# Side-chain swaps in an antibody against the ribonuclease P protein

The target is the protein component of ribonuclease P, the enzyme that trims precursor tRNAs, from *Chlorobium phaeobacteroides*. The site spans helices, strands and loops, mixing hydrophobic side chains with several lysines.

Target sequence: MHHEVMSGLHVNSLRKHEILRKEQLIAALFVSGKSCKGEYLKLFYQKTVSDVKSRSPAVQVLFAVSKKNVPHAVSRNRLKRLMREAYRNEKQQLFTLCDEGRPEMSGIHLQIAVLYIGGRKSFPSFELLRQEISRLMHNIRLSELT

The binder is an antibody Fv with this starting sequence: VH: QVQLQESGPGLVKPSETLSLTCTVSGFSKLFTLYHWVRQAPGKGLEWLGVISVSGDTRYNTPFTSRLTISVDTSKNQFSLKLSSVTAADTAVYYCARTDVELRAHWGQGTLVTVSS VL: EIVLTQSPDFQSVTPKEKVTITCRASQSVINVLHWYQQKPDQSPKLLIKHVDELVSGIPSRFSGSGSGTDFTLTINSLEAEDAATYYCQQDYFGPYTFGQGTKLEIK

Predicted starting complex, target first:
């Protein structure tokens, strides 16, 4: 029996409302957001200030694999799932940048897009994606300190 | 192959509005941005602003009161309007397109002279 | 606004020599820094994206390096056709900016 998933469900799970879905926020993210790039992934991110009474989660994320880059739907869906799992395992690195219960960060929300930009012939493993997401998130944290 | 072509008047009188159109061989959908950039004679490149196919814009700070960028997806065009021009707005104007992987395509540029 | 400062502004160079152009950003752009080449009366041409990724069709004598705030464009064996003005550019955060340019001439 695999118990690894059970131990992560309460801390590292990814709930439906953590998924970035508002079209206006998605469009603004690509026009005005900051970014950084790895070998397989490009991240876009933006901080926003929301109503302190909002129940929206402090971090919202989307995962994208373009049809032009990866034509087969089965491959795109598998990549998105691996990207989602890798993000879920590393997302705690972002909590210092936003409102995760700290009064000084009240109302500060973070929107993120995780885009696959790797090759279409050989897809990265979960571990490669996790290591890259971890490094990109670390770079985001460092850039926000300066 | 993506192609961009600037069009519009080459001469504009001071205090009037500079108006240019960029015709694109086809709009891409998500994750593509369309830019206006200019270059005054003998000077460097200056980014003016950007628009997405959904119409979201961002302008360079000095131009926020004078610049409007718009898109017409039915005509495969995006446009620039710069109001209240002076001789300082004389430049070659370029349109450009970038995507998330930074595949960049530039028009050939068009000279606009602001003169009486 | 993120200011990009290039050095030198101008350089006259003998063919086949190594040329180095630097770009310093006023704040970190992580790795979202690119290099353009512009020849007289031509549109800018992207050479290198994301610091060190050579654009398809660009000669391998061009290379880039750096991170954060300090970046370098290198031409390992200058050719006569490389006489141009070179710009660094960031689109990490708007307003997007260009460096002031570095003009290379062949001696």

Binder residues are marked VH or VL, with sequential numbering along each chain. All structures here are predicted, and every binding outcome is computed from them rather than measured. Each step makes one or more swaps in the incumbent, the best design so far, and is judged against it.

## Step 1: VH V100I and VL N31K/D91R

Is predicted binding impaired by VH V100I with VL N31K/D91R?

Result: Yes, severely, and the starting design stays. In the incumbent, VH V100 lies against target F44 and L115 and hydrogen-bonds through its backbone to target K42. VL N31 bonds to the target K37 backbone, while VL D91 grazes target S35. The variant cannot be placed reliably. Extra positive charge near target lysines may hurt, but no swap can be singled out.

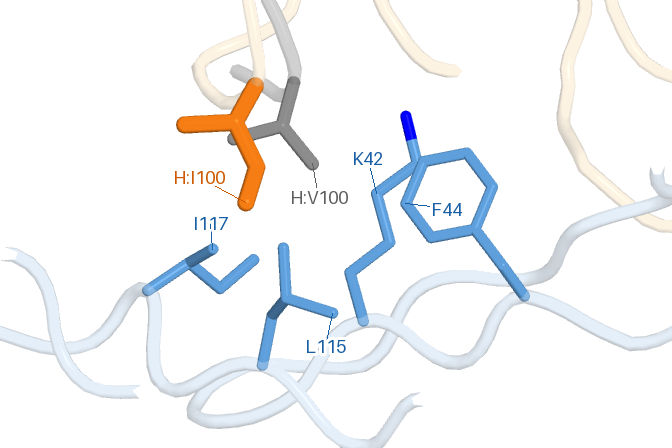
VH V100I overlaid on the incumbent's pose, with the old side chain gray, the new one orange, and target K42, F44, L115 and I117 blue. The close-ups each come from a single predicted structure, whose polar contacts are dashed; the discussion ignores those that don't recur across predictions.

## Step 2: VL H50A

Is the effect of VL H50A on predicted affinity positive, negative, or null?

Result: Strongly negative, so the swap is dropped. VL H50, in CDR-L2, rests against target K37 and hydrogen-bonds to target K42. Alanine is probably too short for either role, though the variant yields no dependable pose to confirm this.

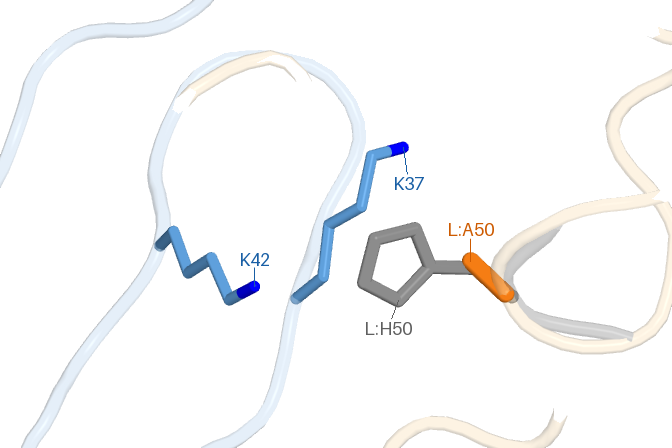
VL H50A overlaid on the incumbent's pose, beside target K37 and K42.

## Step 3: VL V32S

Does VL V32S reduce modelled binding to the target?

Result: No, it increases it, and the swap is carried forward. Valine at this CDR-L1 position only brushes target S35 and C36. Serine hydrogen-bonds to both the backbone and side chain of target S35, which likely explains the gain. Elsewhere, VH F31 picks up target I26, and VL Y96 loses its bond to the target V31 backbone.

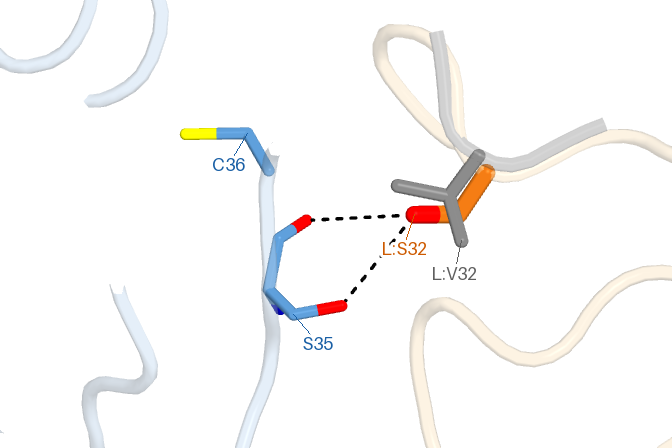
VL V32S with target S35 and C36.

## Step 4: VH S52W and VL Y92D/G94L

Is VH S52W with VL Y92D/G94L a gain-of-affinity combination?

Result: No, predicted affinity falls sharply, and the incumbent stands. VL Y92, in CDR-L3, covers target K34 and S35 and hydrogen-bonds to target Y45 and S143. VH S52 scarcely reaches the target, and VL G94 makes no lasting contact. With no trustworthy pose for the variant, the lost ring and the added bulk are both plausible causes.

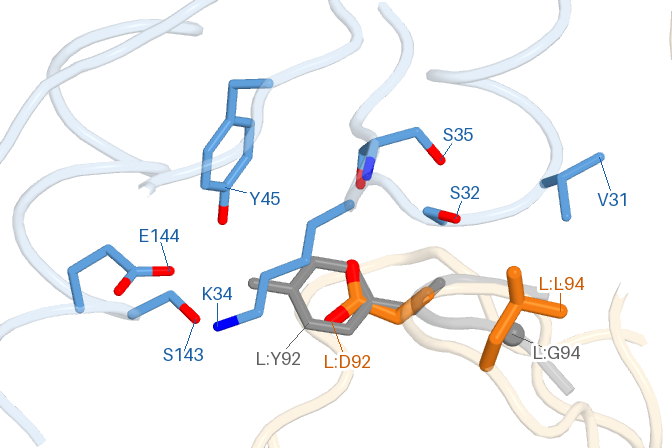
VL Y92D/G94L overlaid on the incumbent's pose, near target K34, S35, Y45 and S143.

## Step 5: VH K29D/R103D

Is the VH K29D/R103D version a better binder than the incumbent?

Result: Yes, it is predicted to be better and becomes the incumbent. Neither position steadily touches the target, before or after. However, VH D99 gains a salt bridge to target K68, while VH F31 leaves target I26 and VH V100 leaves target F30. Replacing two positive charges with negative ones probably suits this lysine-rich surface, although the swaps' shares cannot be separated.

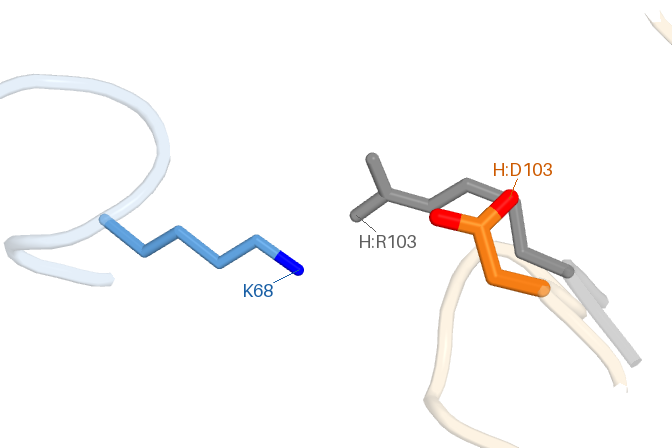
VH R103D with target K68.

## Step 6: VL Y92I

If the budget covers only variants that improve binding, does VL Y92I qualify?

Result: It doesn't; predicted binding goes down, and tyrosine stays. Isoleucine still meets target K34 and makes a backbone-to-backbone hydrogen bond with target S35. It gives up packing against that serine and the bonds to target Y45 and S143, and the bridge from VH D99 to target K68 also disappears. A branched side chain seems a poor substitute for the flat ring.

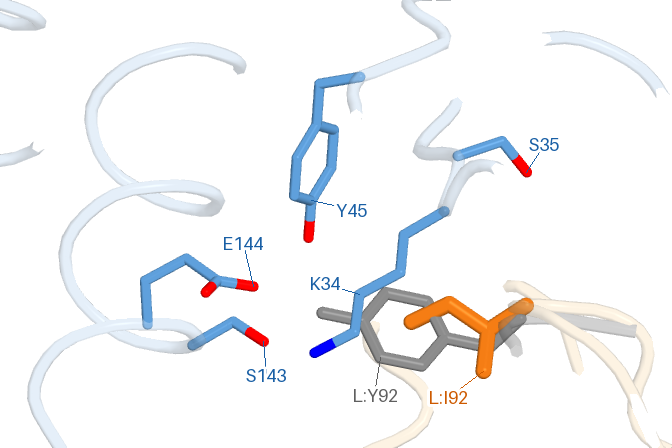
VL Y92I among target K34, S35, Y45 and S143.

## Step 7: VH E101T

Is predicted binding impaired by VH E101T?

Result: No, it is about the same, so the incumbent remains. Threonine, like glutamate, sits against target I117 from CDR-H3, and VH V100 now reaches that residue too. VH D99 loses its bridge to target K68. These changes may offset each other, or each may matter little.

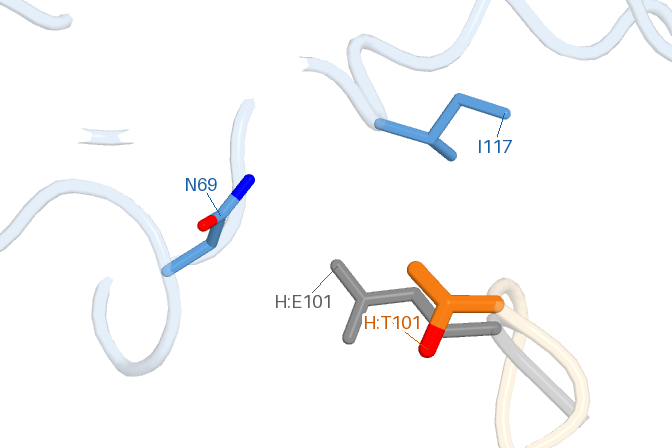
VH E101T beside target N69 and I117.

## Step 8: VH D56Y and VL S32Y/Y92Q

Is the effect of VH D56Y with VL S32Y/Y92Q on computed affinity positive, negative, or null?

Result: Negative by a wide margin, and the set is discarded. In the incumbent, VH D56 contacts target A27 and V31, VL S32 bonds to target S35, and VL Y92 lies across target K34 and S35. The variant's placement is uncertain. Crowding at VL 32 and losing the ring at VL 92 are reasonable suspects, but VH D56Y could also contribute.

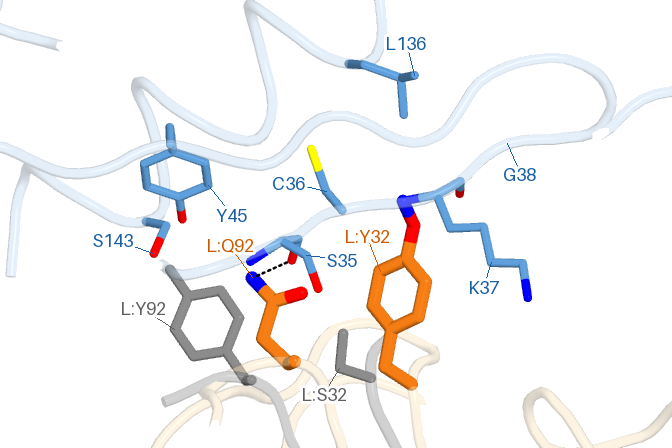
VL S32Y/Y92Q near target S35, C36, K37, Y45 and S143.

## Step 9: VH L33N

Does VH L33N reduce predicted binding to the target?

Result: Yes, greatly, so leucine is kept. From CDR-H1, VH L33 nestles against F30 and V31 on a target helix. Asparagine trades that packing for a hydrogen bond to the target F30 backbone, and VL Y96 regains its bond to the target V31 backbone. The added bonds apparently cannot repay the loss of hydrophobic contact.

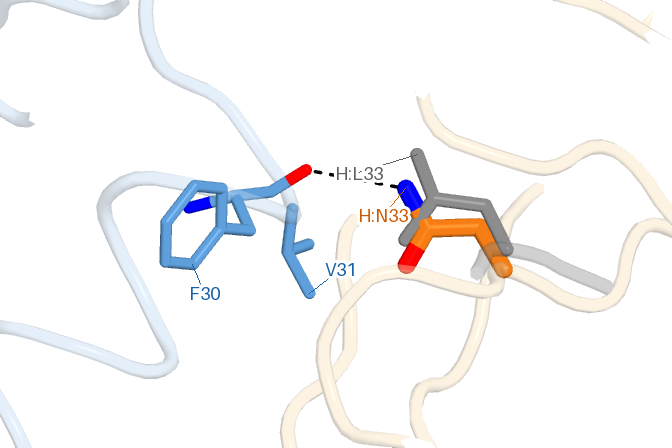
VH L33N with target F30 and V31.

## Step 10: VL I30L/H50D

Is VL I30L/H50D a gain-of-affinity pair?

Result: No, it reduces predicted affinity and is not kept. VL I30 touches target C36, N139 and S143, whereas leucine retains only the cysteine. Aspartate at VL 50 keeps the contact with target K37 and adds a salt bridge to it.

Elsewhere, VH R58 bonds to the target S32 backbone and VL N31 settles against target K37, but VH D99 loses target K68 and VH E101 loses target I117. The losses seem to outweigh the gains, though neither swap can be blamed alone.

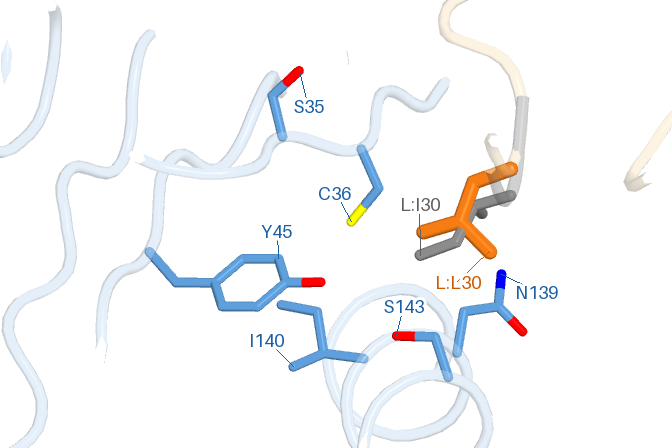
VL I30L near target C36, N139, I140 and S143.

## Step 11: VL Y96R

Is the VL Y96R version expected to bind better than the incumbent?

Result: No, they are on par, and the incumbent stays. Tyrosine at this CDR-L3 position only skims target F30 and V31. Arginine hydrogen-bonds to the target V31 backbone, and VL H50 recovers its bond to target K42. The extra bonds bring no clear benefit, and the contacts do not show why.

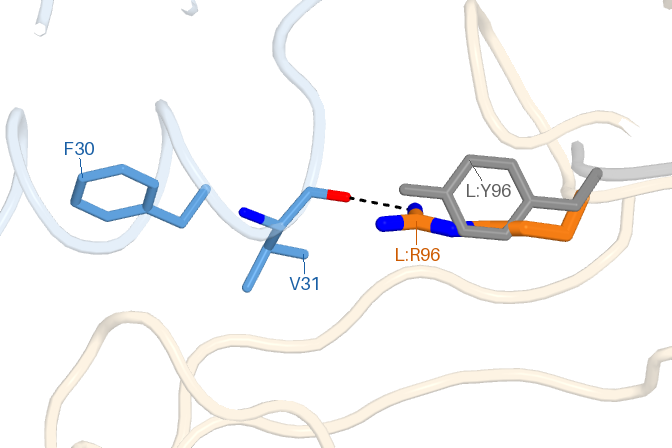
VL Y96R beside target F30 and V31.

## Step 12: VL F93D/Y96R

Only variants with improved binding make the budget. Does VL F93D/Y96R qualify?

Result: It qualifies; predicted binding goes up, and both swaps are carried forward. VL D93 preserves phenylalanine's contact with target K34 and adds a salt bridge to it. VL R96 again bonds to the target V31 backbone, and VH V100 gains target I117. Since VL Y96R alone is neutral, the new charge pair is the likely source of the gain, although it may depend on the arginine.

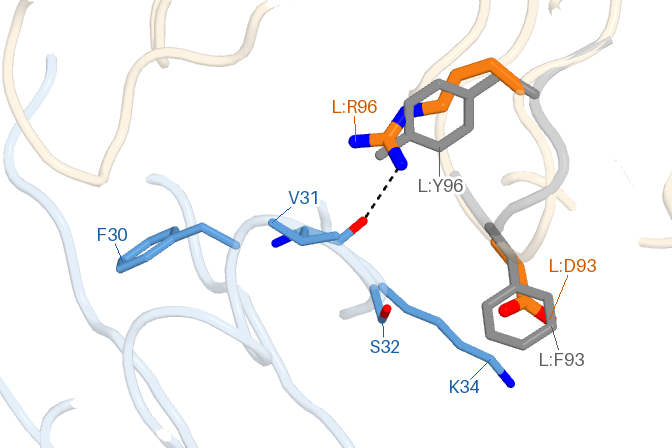
VL F93D/Y96R with target F30, V31, S32 and K34.

## Step 13: VH D56T/R58K and VL Y92F

Is modelled binding impaired by VH D56T/R58K with VL Y92F?

Result: Not at all; it is enhanced, and all three swaps join the incumbent. VL F92 still covers target K34 and S35 without tyrosine's bonds to target Y45 and S143, suggesting that the ring matters more than the hydroxyl. In CDR-H2, VH T56 keeps the contacts with target A27 and V31, while VH K58 gives up arginine's packing and hydrogen bond at target S32.

Elsewhere, VH L30 gains target I26, and VH V100 trades target I117 for target F30. Target K68 gains a salt bridge with VH D103 and no longer sits near the like charge of VH R97. These indirect changes may explain the improvement, which belongs to the set as a whole.

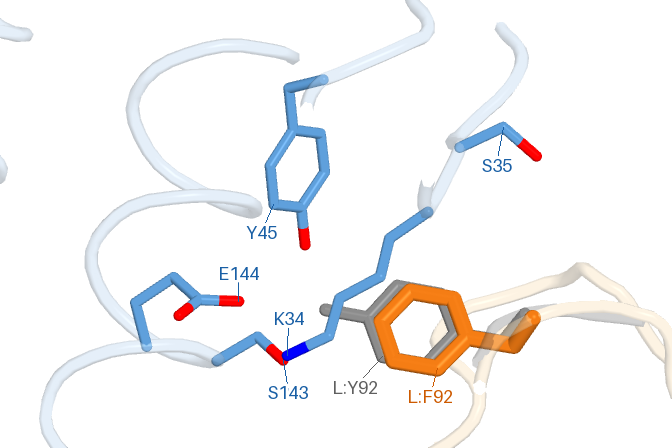
VL Y92F among target K34, S35, Y45 and S143.

## Step 14: VH L30D/F31H and VL I30V

Is the effect of VH L30D/F31H with VL I30V on predicted affinity positive, negative, or null?

Result: Essentially null, leaving the incumbent in place. VH D30 abandons leucine's packing against target E23, I26 and A27. VH H31 keeps target F30 but loses target A64. VL V30 loses target N139 and only grazes target C36 and S143. The contacts do not explain why so much lost packing costs so little.

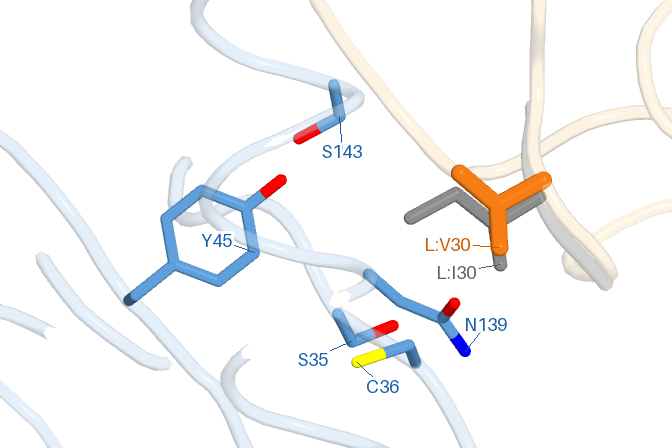
VL I30V near target S35, C36, N139 and S143.

## Step 15: VH D103E

Does VH D103E reduce binding to the target?

Result: No, predicted binding holds, and without a gain aspartate stays. Both acids form a salt bridge from CDR-H3 to target K68. A flexible lysine on a loop can presumably accommodate either length.

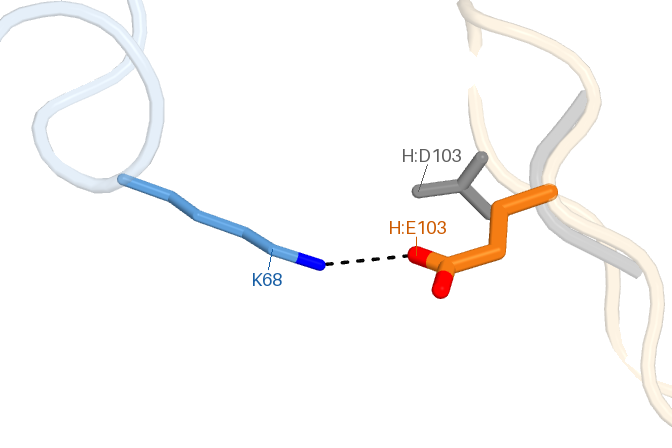
VH D103E with target K68.

## Step 16: VH S52F/K58M and VL N31M

Is VH S52F/K58M with VL N31M a gain-of-affinity combination?

Result: No, it lowers computed affinity and is set aside. Two marginal positions gain contact: VH F52 meets target A27, and VH M58 meets target V31 and S32. However, VL M31 loses asparagine's bond to the target K37 backbone. VH L30, VH V100 and VL I30 also lose target I26, F30 and C36, respectively. The missing bond or a shift caused by added bulk could be responsible.

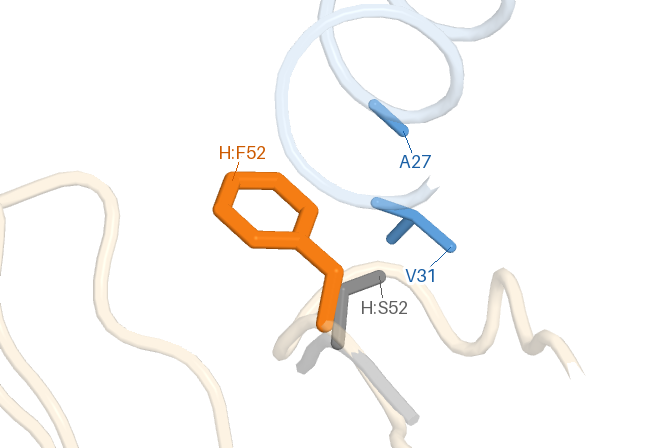
VH S52F beside target A27 and V31.

## Step 17: VL N31D/F92M

Is the VL N31D/F92M version a better binder than the incumbent?

Result: No, it is predicted to be poorer, so the incumbent holds. VL D31 loses the bond to the target K37 backbone, perhaps because aspartate lacks asparagine's side-chain donor. VL M92 keeps target K34 but loses target S35. VH V100 also parts from target F30, and VH E101 loses its hydrogen bond to target N69. Either swap could account for the decline.

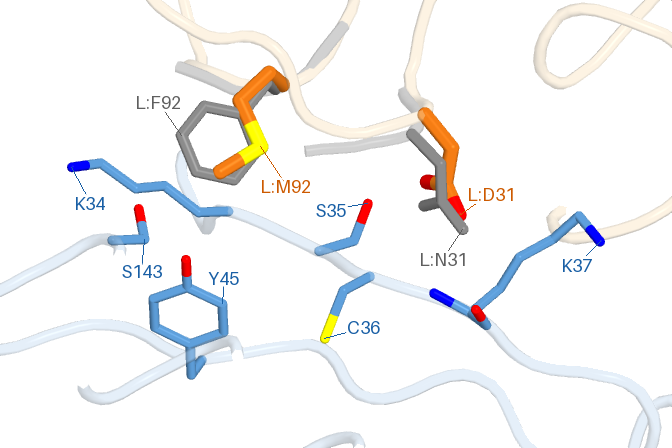
VL N31D/F92M near target K34, S35, C36 and K37.

## What this target wants from a binder

The best design overall comes from step 13 and is predicted to bind far better than the start. It carries VH K29D/D56T/R58K/R103D and VL V32S/Y92F/F93D/Y96R.

Final sequence: VH: QVQLQESGPGLVKPSETLSLTCTVSGFSDLFTLYHWVRQAPGKGLEWLGVISVSGTTKYNTPFTSRLTISVDTSKNQFSLKLSSVTAADTAVYYCARTDVELDAHWGQGTLVTVSS VL: EIVLTQSPDFQSVTPKEKVTITCRASQSVINSLHWYQQKPDQSPKLLIKHVDELVSGIPSRFSGSGSGTDFTLTINSLEAEDAATYYCQQDFDGPRTFGQGTKLEIK

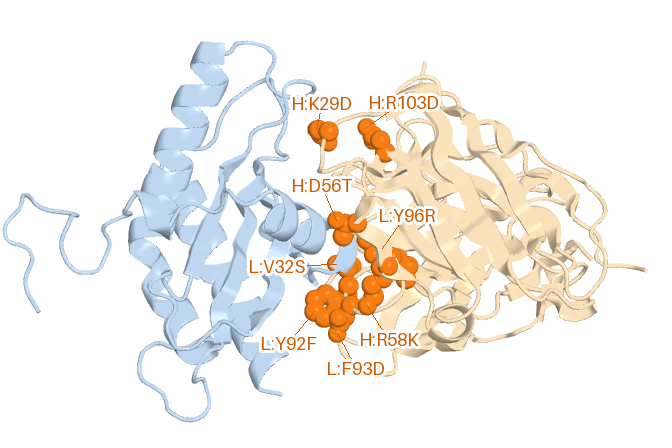
The whole final complex, with the target pale blue, the binder pale orange, and side chains that differ from the start as orange spheres.

The predictions favor hydrophobic cover for target F30 and V31, most clearly from leucine at VH 33, with VH V100 nearby against target F44 and L115. Along the strand from target K34 to K37, they favor a small hydrogen-bonding serine at VL 32, histidine at VL 50 and an aromatic ring at VL 92. Asparagine at VL 31 also appears useful, though it is only changed alongside other residues.

They also favor well-placed acids facing the lysines: VL D93 pairs with target K34, VL E53 with target K37, and either acid at VH 103 with target K68. VH 30, VH 31, VH 101 and VL 30 seem to tolerate some change.

The swaps to avoid, by these predictions, make VH 33 polar, strip VL 50 of its histidine or remove the ring at VL 92. Bulk at VH 52 or VL 32 is suspect too, on the evidence of combined swaps only. A new hydrogen bond or salt bridge appears most useful when the packing around it survives.